User: The target is a DUF1877 domain-containing protein from Flavobacterium, and the starting design is a 71-residue minibinder.

Target sequence: MALTGSLYKLSNEELKNQIKNKFSELESLKETADLSYYAIDLLEILNKFSGLGSETVGKIIQGDNSFSPEDGYIGYSSSEEVKINKETILDKITIEKFVEFWETGEQQNFAHTQSQNKTFVLKYFENIKEAYETAVNENMALIFRIG

Starting design: SAEETEAMRRELLRLVEEAMERWKGKAKSDPAVHRLHFLLQIAAKRLRRTSSAETIRGIRGAFDMVVRMLQ

Folding the sequences together gives this model.
Amino acid sequence: MALTGSLYKLSNEELKNQIKNKFSELESLKETADLSYYAIDLLEILNKFSGLGSETVGKIIQGDNSFSPEDGYIGYSSSEEVKINKETILDKITIEKFVEFWETGEQQNFAHTQSQNKTFVLKYFENIKEAYETAVNENMALIFRIG
Amino acid sequence: SAEETEAMRRELLRLVEEAMERWKGKAKSDPAVHRLHFLLQIAAKRLRRTSSAETIRGIRGAFDMVVRMLQ
């Protein structure tokens, strides 16, 4: 199995506790989005075609902050950071714009040439947008895991 | 074959470790590079403990994407 991505929704208080316990209780949290094998695909297509810059894209997909656990990547964004990132960045990338980015990559042989991957990557971009919307509506932070 | 799988693993691990060394300096000062460099570290760790050809091929795809983003 390749590197997979997932998002976990939690309160700022729960996030403080996870930071203090070095994310040792991550598995007790509710997964709010599954990105499957396509987290890095999302990162690459946005990096290349969104015009936002790699720092901005990294914050959206990997979190504003990072933690270096023994086993895998963990990033996180407070509820305030999640709201800012959604409202100023992610809301401006419509599904239609993302399709345009992917199709430009296909035309340029930049992204993977497998048509099935396009369908799954679009699904997982939708999953991220829904996760951010849900988190903002509930005043929640997000944890980003790759690994 | 198990022999071919091990050869694939060793070659990919070598490539991942070379990329880790190449970018470790810039990773200290550039948060975007740091996030990508960390993915290389995870890939290397996973490669050291896997015998699955499917896993190795998946990590190769991820590695190629990460290297493209670093360049």

How does the binder sit?

Advisor: It rests on its second and third helices. In helix 2, Arg35 forms a salt bridge with target Glu55, and Leu39 lies against target Ile40 and Ile146. In helix 3, Met65, Arg68 and Met69 gather around target Glu44 and its helical neighbours. These structures, and the effect of every replacement, are computed predictions rather than measurements.

User: What does p.Phe38Val + p.Arg46Met do?

Advisor: Both sit in helix 2, where Phe38 contacts target Ser68, Pro69 and Tyr73, and Arg46 hydrogen-bonds to the backbone of target Met1. The variant ranks far worse than the start and has no reliable placement. Losing the arginine's hydrogen bond may matter, but the two effects cannot be separated.

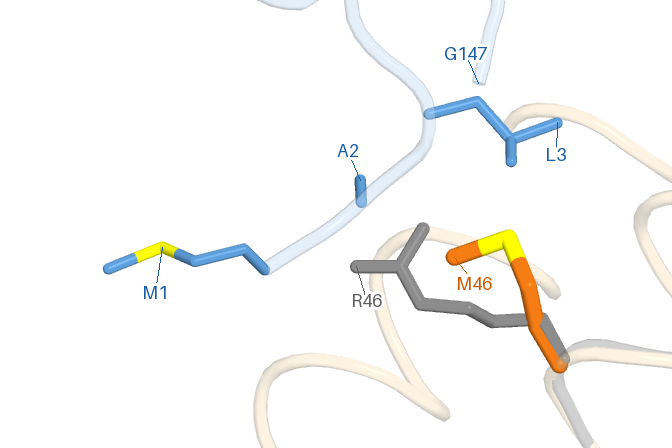
p.Arg46Met on the starting pose, with the old side chain gray, the new one orange, and target Met1, Ala2, Leu3 and Gly147 blue. Each close-up shows one of several predicted models, with close polar atoms joined by dashes; a bond that most other predictions lack is treated as absent in the text.

User: And p.Ala62Trp?

Advisor: Ala62, in helix 3, just brushes target Leu3 and Ile40. Computed binding goes down sharply, leaving the pose uncertain. A large, rigid indole probably does not fit this space.

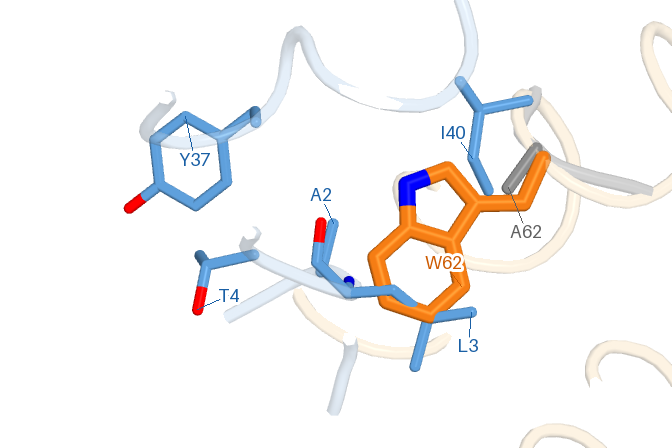
p.Ala62Trp on the starting pose, near target Leu3, Tyr37 and Ile40.

User: How about p.Arg35Pro + p.Arg46Glu?

Advisor: Besides its salt bridge, Arg35 contacts target Gly58 and Gln62 and hydrogen-bonds to the backbone of target Gly63 and Asp64. Arg46 reaches the backbone of target Met1. The pair scores far below the start, with no dependable complex. Proline could distort helix 2, and neither new side chain can donate arginine's hydrogen bonds, so either may be responsible.

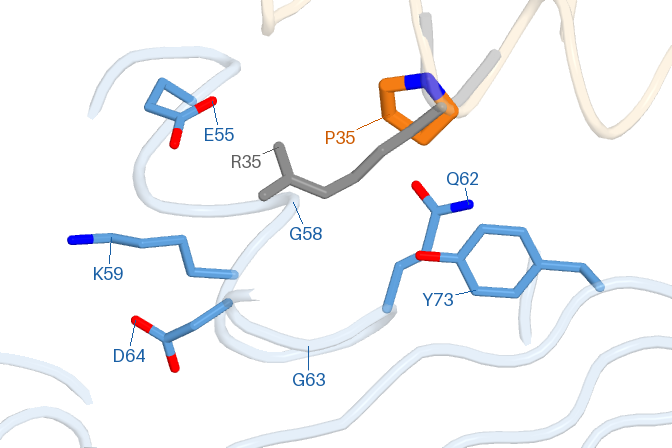
p.Arg35Pro on the starting pose, near target Glu55, Gln62, Gly63 and Asp64.

User: What happens with p.Lys45Met?

Advisor: Lys45, in helix 2, hydrogen-bonds to the backbone of target Glu70. The replacement is predicted to impair binding severely, and no clear pose emerges. Methionine has similar length but no charged amino group, which this acidic target loop seems to favor.

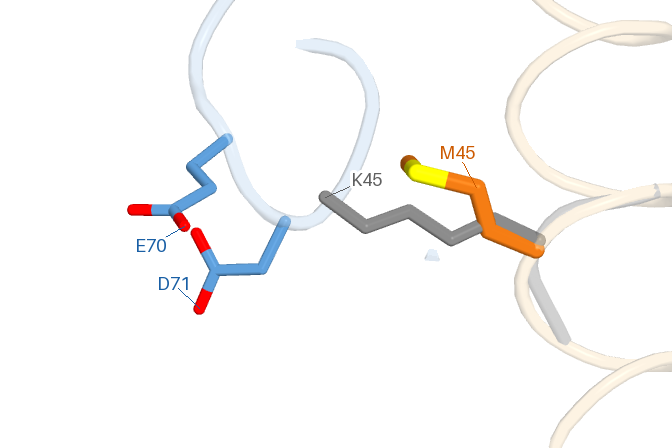
p.Lys45Met on the starting pose, beside target Glu70 and Asp71.

User: And p.Arg68Glu?

Advisor: Arg68, late in helix 3, lies against target Glu44 and forms a salt bridge with it. This variant ranks far worse and cannot be placed with confidence. Reversing the charge likely turns attraction into repulsion.

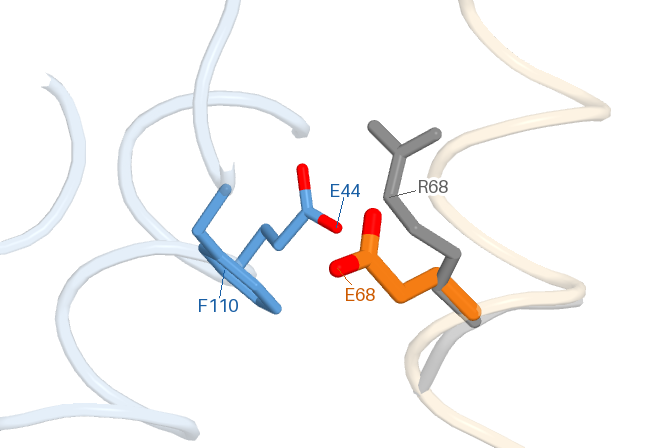
p.Arg68Glu on the starting pose, with target Glu44 and Phe110.

User: What about p.Met65Tyr?

Advisor: From helix 3, Met65 nestles among target Ile40, Asp41, Glu44 and His112. Predicted binding is greatly reduced, and the arrangement is unresolved. Flexible methionine may follow this surface in a way that a stiff aromatic ring cannot.

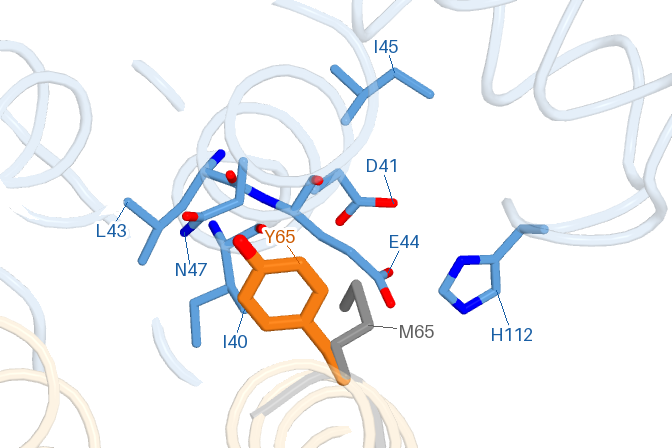
p.Met65Tyr on the starting pose, among target Ile40, Asp41, Glu44 and His112.

User: How does p.Phe38Gly fare?

Advisor: It removes the ring that lies against target Ser68, Pro69 and Tyr73. The variant ranks better than the start and becomes the current lead. Gly38 only grazes target Tyr73, so new contacts do not explain the gain. Perhaps the ring hinders the helix from settling against the target loop.

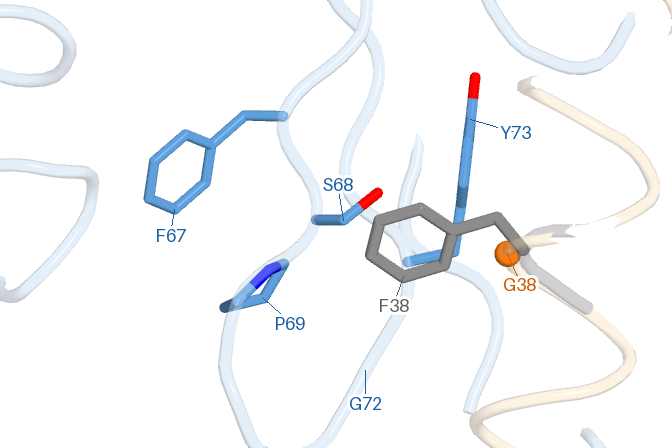
p.Phe38Gly beside target Ser68, Pro69 and Tyr73.

User: What does p.Gly61Tyr do to that lead?

Advisor: Gly61, in helix 3, makes no consistent contact with the target. Predicted binding is essentially unchanged, so glycine stays. The tyrosine hydrogen-bonds to target Asp41 and His112, but such bonds may only repay the cost of displacing water.

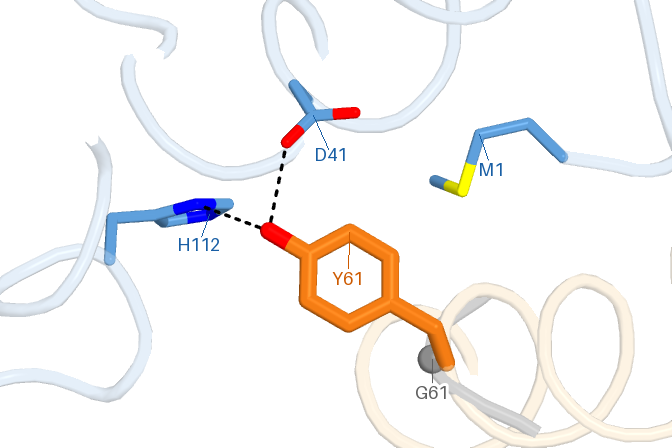
p.Gly61Tyr with target Met1, Asp41 and His112.

User: And p.Leu36Pro?

Advisor: Leu36 makes only glancing contact with target Leu43 and Gln62. The variant scores far below the current lead, without a trustworthy pose. With so little contact to lose, the likelier cause is damage to helix 2, since proline lacks the backbone hydrogen that helical bonding needs.

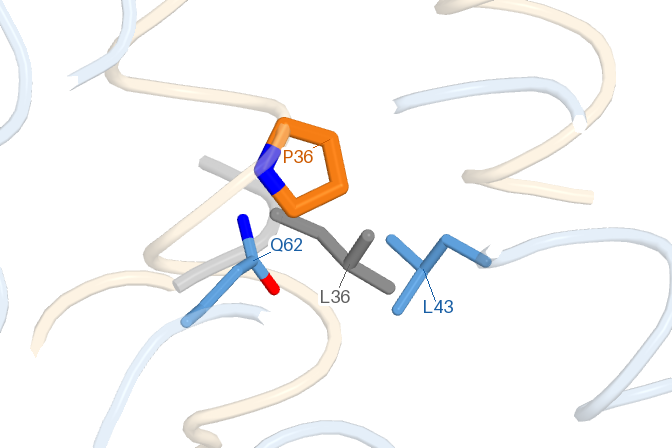
p.Leu36Pro near target Leu43 and Gln62.

User: What about p.Leu39Glu?

Advisor: In the current lead, Leu39 sits against target Ile40, Tyr73 and Ile146. Computed binding drops steeply, and the binder finds no definite position. Burying a carboxylate in this hydrophobic patch is probably costly.

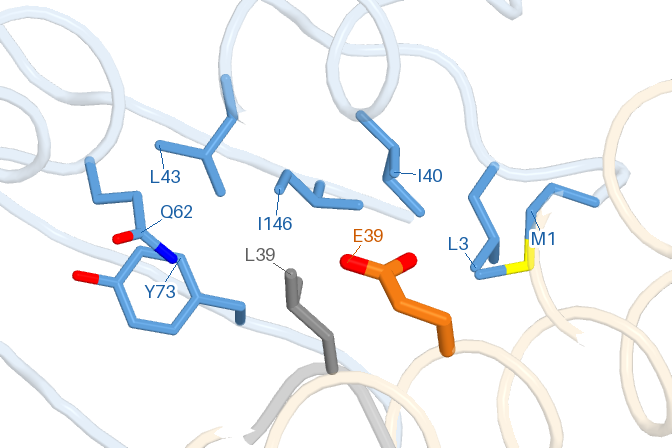
p.Leu39Glu facing target Ile40, Tyr73 and Ile146.

User: How does p.Thr55Ile compare?

Advisor: Thr55, in helix 3, hydrogen-bonds to the backbone of target Met1. The variant ranks about level with the current lead and is not kept. Ile55 loses that bond and just skims target Ala2. Elsewhere, binder Arg35 gains contact with target Lys59, while binder Ile42 loses target Leu3. The threonine's bond appears dispensable.

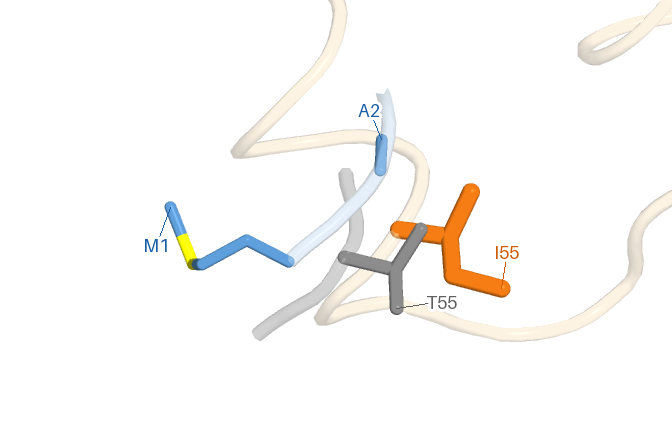
p.Thr55Ile beside target Met1 and Ala2.

User: And p.Ala62Gln?

Advisor: Ala62 still has only faint contact with target Leu3 and Ile40. Predicted binding is greatly improved, and this becomes the current lead, with Gly38 retained. Binder Gln62 fits against both residues and hydrogen-bonds to the backbone of target Leu3. Unlike tryptophan, glutamine seems slim and flexible enough to fill the gap while placing its amide by a backbone partner.

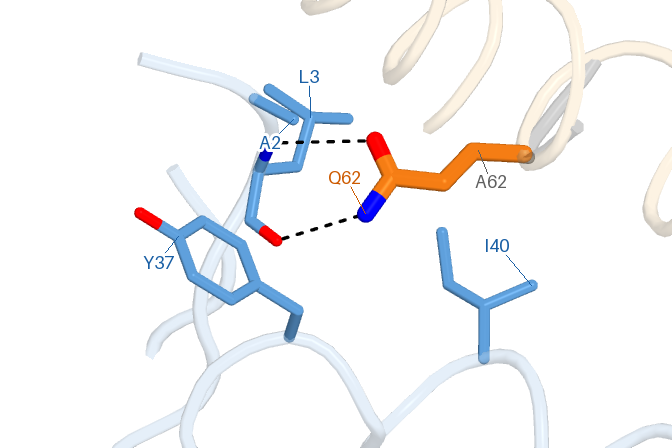
p.Ala62Gln among target Ala2, Leu3, Tyr37 and Ile40.

User: What does p.Leu39Glu do in this background?

Advisor: Leu39 again contacts target Ile40, Tyr73 and Ile146. The variant ranks far worse than the current lead, with no reliable docking. The gain at binder position 62 apparently cannot offset a charge in the hydrophobic patch.

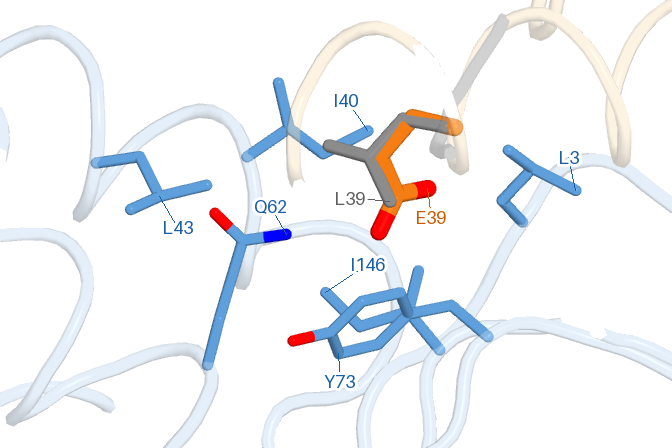
p.Leu39Glu on the lead's pose, near target Ile40, Tyr73 and Ile146.

User: What about p.Ile42Ala + p.Ile59Val?

Advisor: Ile42, in helix 2, touches target Leu3, Gly72 and Tyr73, and Ile59, in helix 3, touches target Ala2. Computed binding goes up, and both replacements join the current lead. Ala42 keeps target Gly72, while Val59 lightly brushes target Met1, Ala2 and Leu3.

Binder Arg46 now rests on target Leu3, binder Glu54 on target Met1, and binder Gln62 on target Ala2. Binder Arg46 and Thr55 give up their hydrogen bonds to the target Met1 backbone. Smaller side chains may let the target's N-terminus settle differently, though neither replacement can be credited alone.

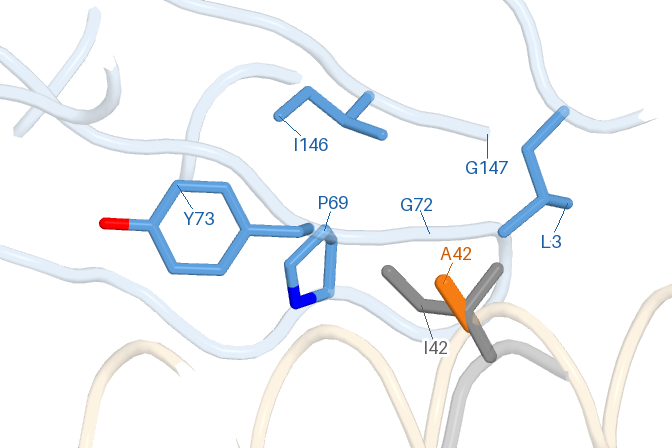
p.Ile42Ala with target Leu3, Gly72 and Tyr73.

User: And p.Ala42Glu + p.Met65His?

Advisor: Ala42 contacts target Gly72, and Met65 contacts target Ile40, Asp41 and Glu44. The pair scores below the current lead. Glu42 reaches target Leu3, Gly72 and Tyr73, hydrogen-bonding to the backbone of the latter two. His65 keeps methionine's partners and adds a hydrogen bond to target Glu44.

Contacts at the target's N-terminus largely revert to their earlier pattern, and binder Val66 loses target Ile40. Burying polar groups may cost more than the new bonds return, but each replacement's share is unknown.

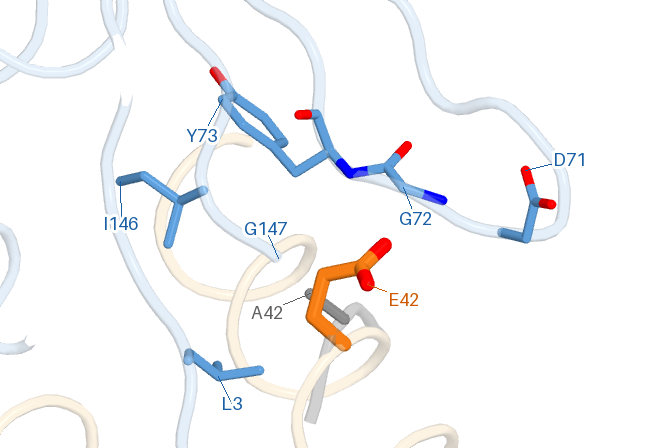
p.Ala42Glu near target Leu3, Gly72 and Tyr73.

User: How does p.Gly58Met fare?

Advisor: Binder Gly58, in helix 3, scarcely reaches target Met1 and Ala2. Computed binding holds about steady, so the current lead stands. Met58 lies against target Ala2 and Tyr37, and binder Ala42 gains target Leu3. Binder Arg46 shifts from target Leu3 to Met1, while binder Glu54 and Gln62 lose target Met1 and Ala2, respectively. The gains and losses plausibly cancel.

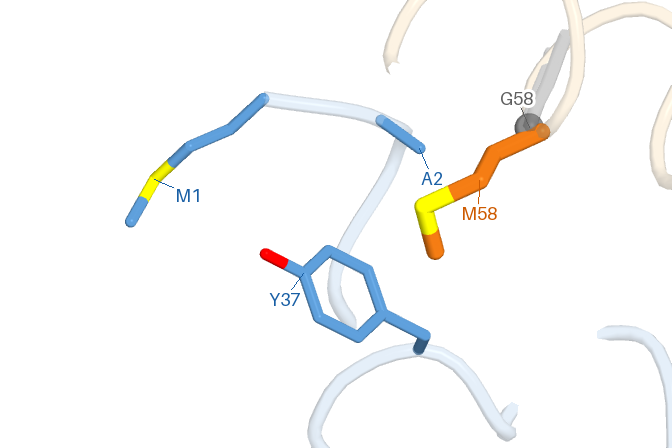
p.Gly58Met beside target Met1, Ala2 and Tyr37.

User: What happens with p.Arg46Val + p.Gln62Arg?

Advisor: Arg46 rests on target Leu3 and hydrogen-bonds to the backbone of target Ala2 and Gly147. Binder Gln62 contacts target Ala2, Leu3 and Ile40 and bonds to the Leu3 backbone. Together the replacements are predicted to impair binding greatly.

Val46 hardly reaches target Leu3, and binder Glu54 loses target Met1. Arg62 contacts target Leu3, Tyr37 and Ile40, bonds to the Tyr37 backbone and forms a salt bridge with target Asp41. The lost bonds to the target's chain ends probably outweigh these additions, though neither replacement is isolated.

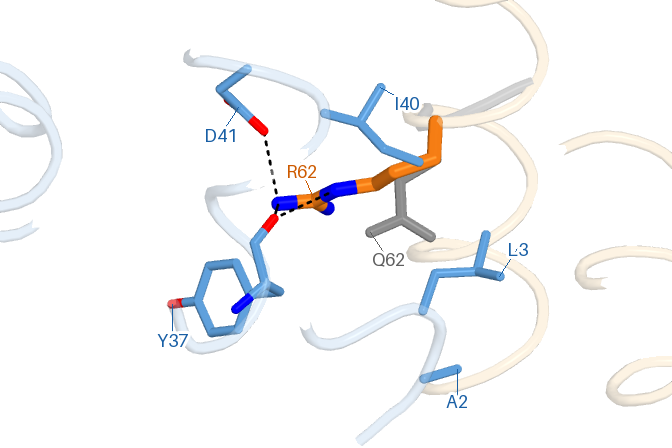
p.Gln62Arg among target Leu3, Tyr37, Ile40 and Asp41.

User: And p.Gly58Asp?

Advisor: Binder Gly58 has only its marginal contact with target Met1 and Ala2. Predicted binding is reduced. Asp58 touches target Ala2, and binder Arg46 and Thr55 regain hydrogen bonds to the backbone of target Met1, which binder Glu54 no longer touches. These contacts do not clearly explain the drop. Since methionine is tolerated, charge is a likelier cause than size.

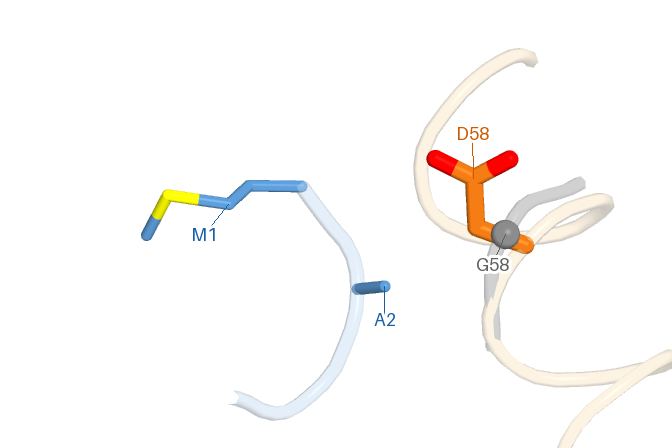
p.Gly58Asp beside target Met1 and Ala2.

User: Which design ranks best overall?

Advisor: The one carrying p.Phe38Gly + p.Ile42Ala + p.Ile59Val + p.Ala62Gln. It ranks far better than the start, and its interface is predicted with confidence.

Its sequence: SAEETEAMRRELLRLVEEAMERWKGKAKSDPAVHRLHGLLQAAAKRLRRTSSAETIRGVRGQFDMVVRMLQ

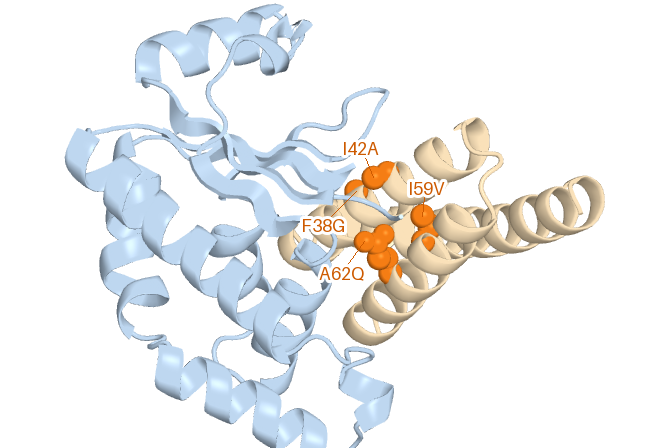
The whole final complex, with the target pale blue, the binder pale orange and side chains that differ from the start as orange spheres.

User: What does this target want from a binder?

Advisor: The predictions favor a hydrophobic centre, with binder Leu39 on target Ile40, Tyr73 and Ile146, and binder Met65, Val66 and Met69 along the target helix from Ile40 to Asn47. At binder position 62 they favor glutamine, which fills a gap and bonds to the backbone of target Leu3.

Around that centre, they favor long, positively charged side chains: binder Lys45 at the target's Glu70 loop and binder Arg68 at target Glu44. Binder Arg35, at target Glu55, and binder Arg46, at the target's chain ends, also look worth keeping, although they are replaced only in paired variants. Small residues are favored facing the target loop around Pro69 and Gly72: glycine at binder position 38 and, together with Val59, alanine at 42.

The predictions argue against proline in helix 2, acidic residues at binder positions 39, 58 and 68, and large aromatic rings at 62 and 65. Isoleucine at 55, methionine at 58 and tyrosine at 61 are tolerated without benefit, and extra contacts alone do not ensure better predicted binding.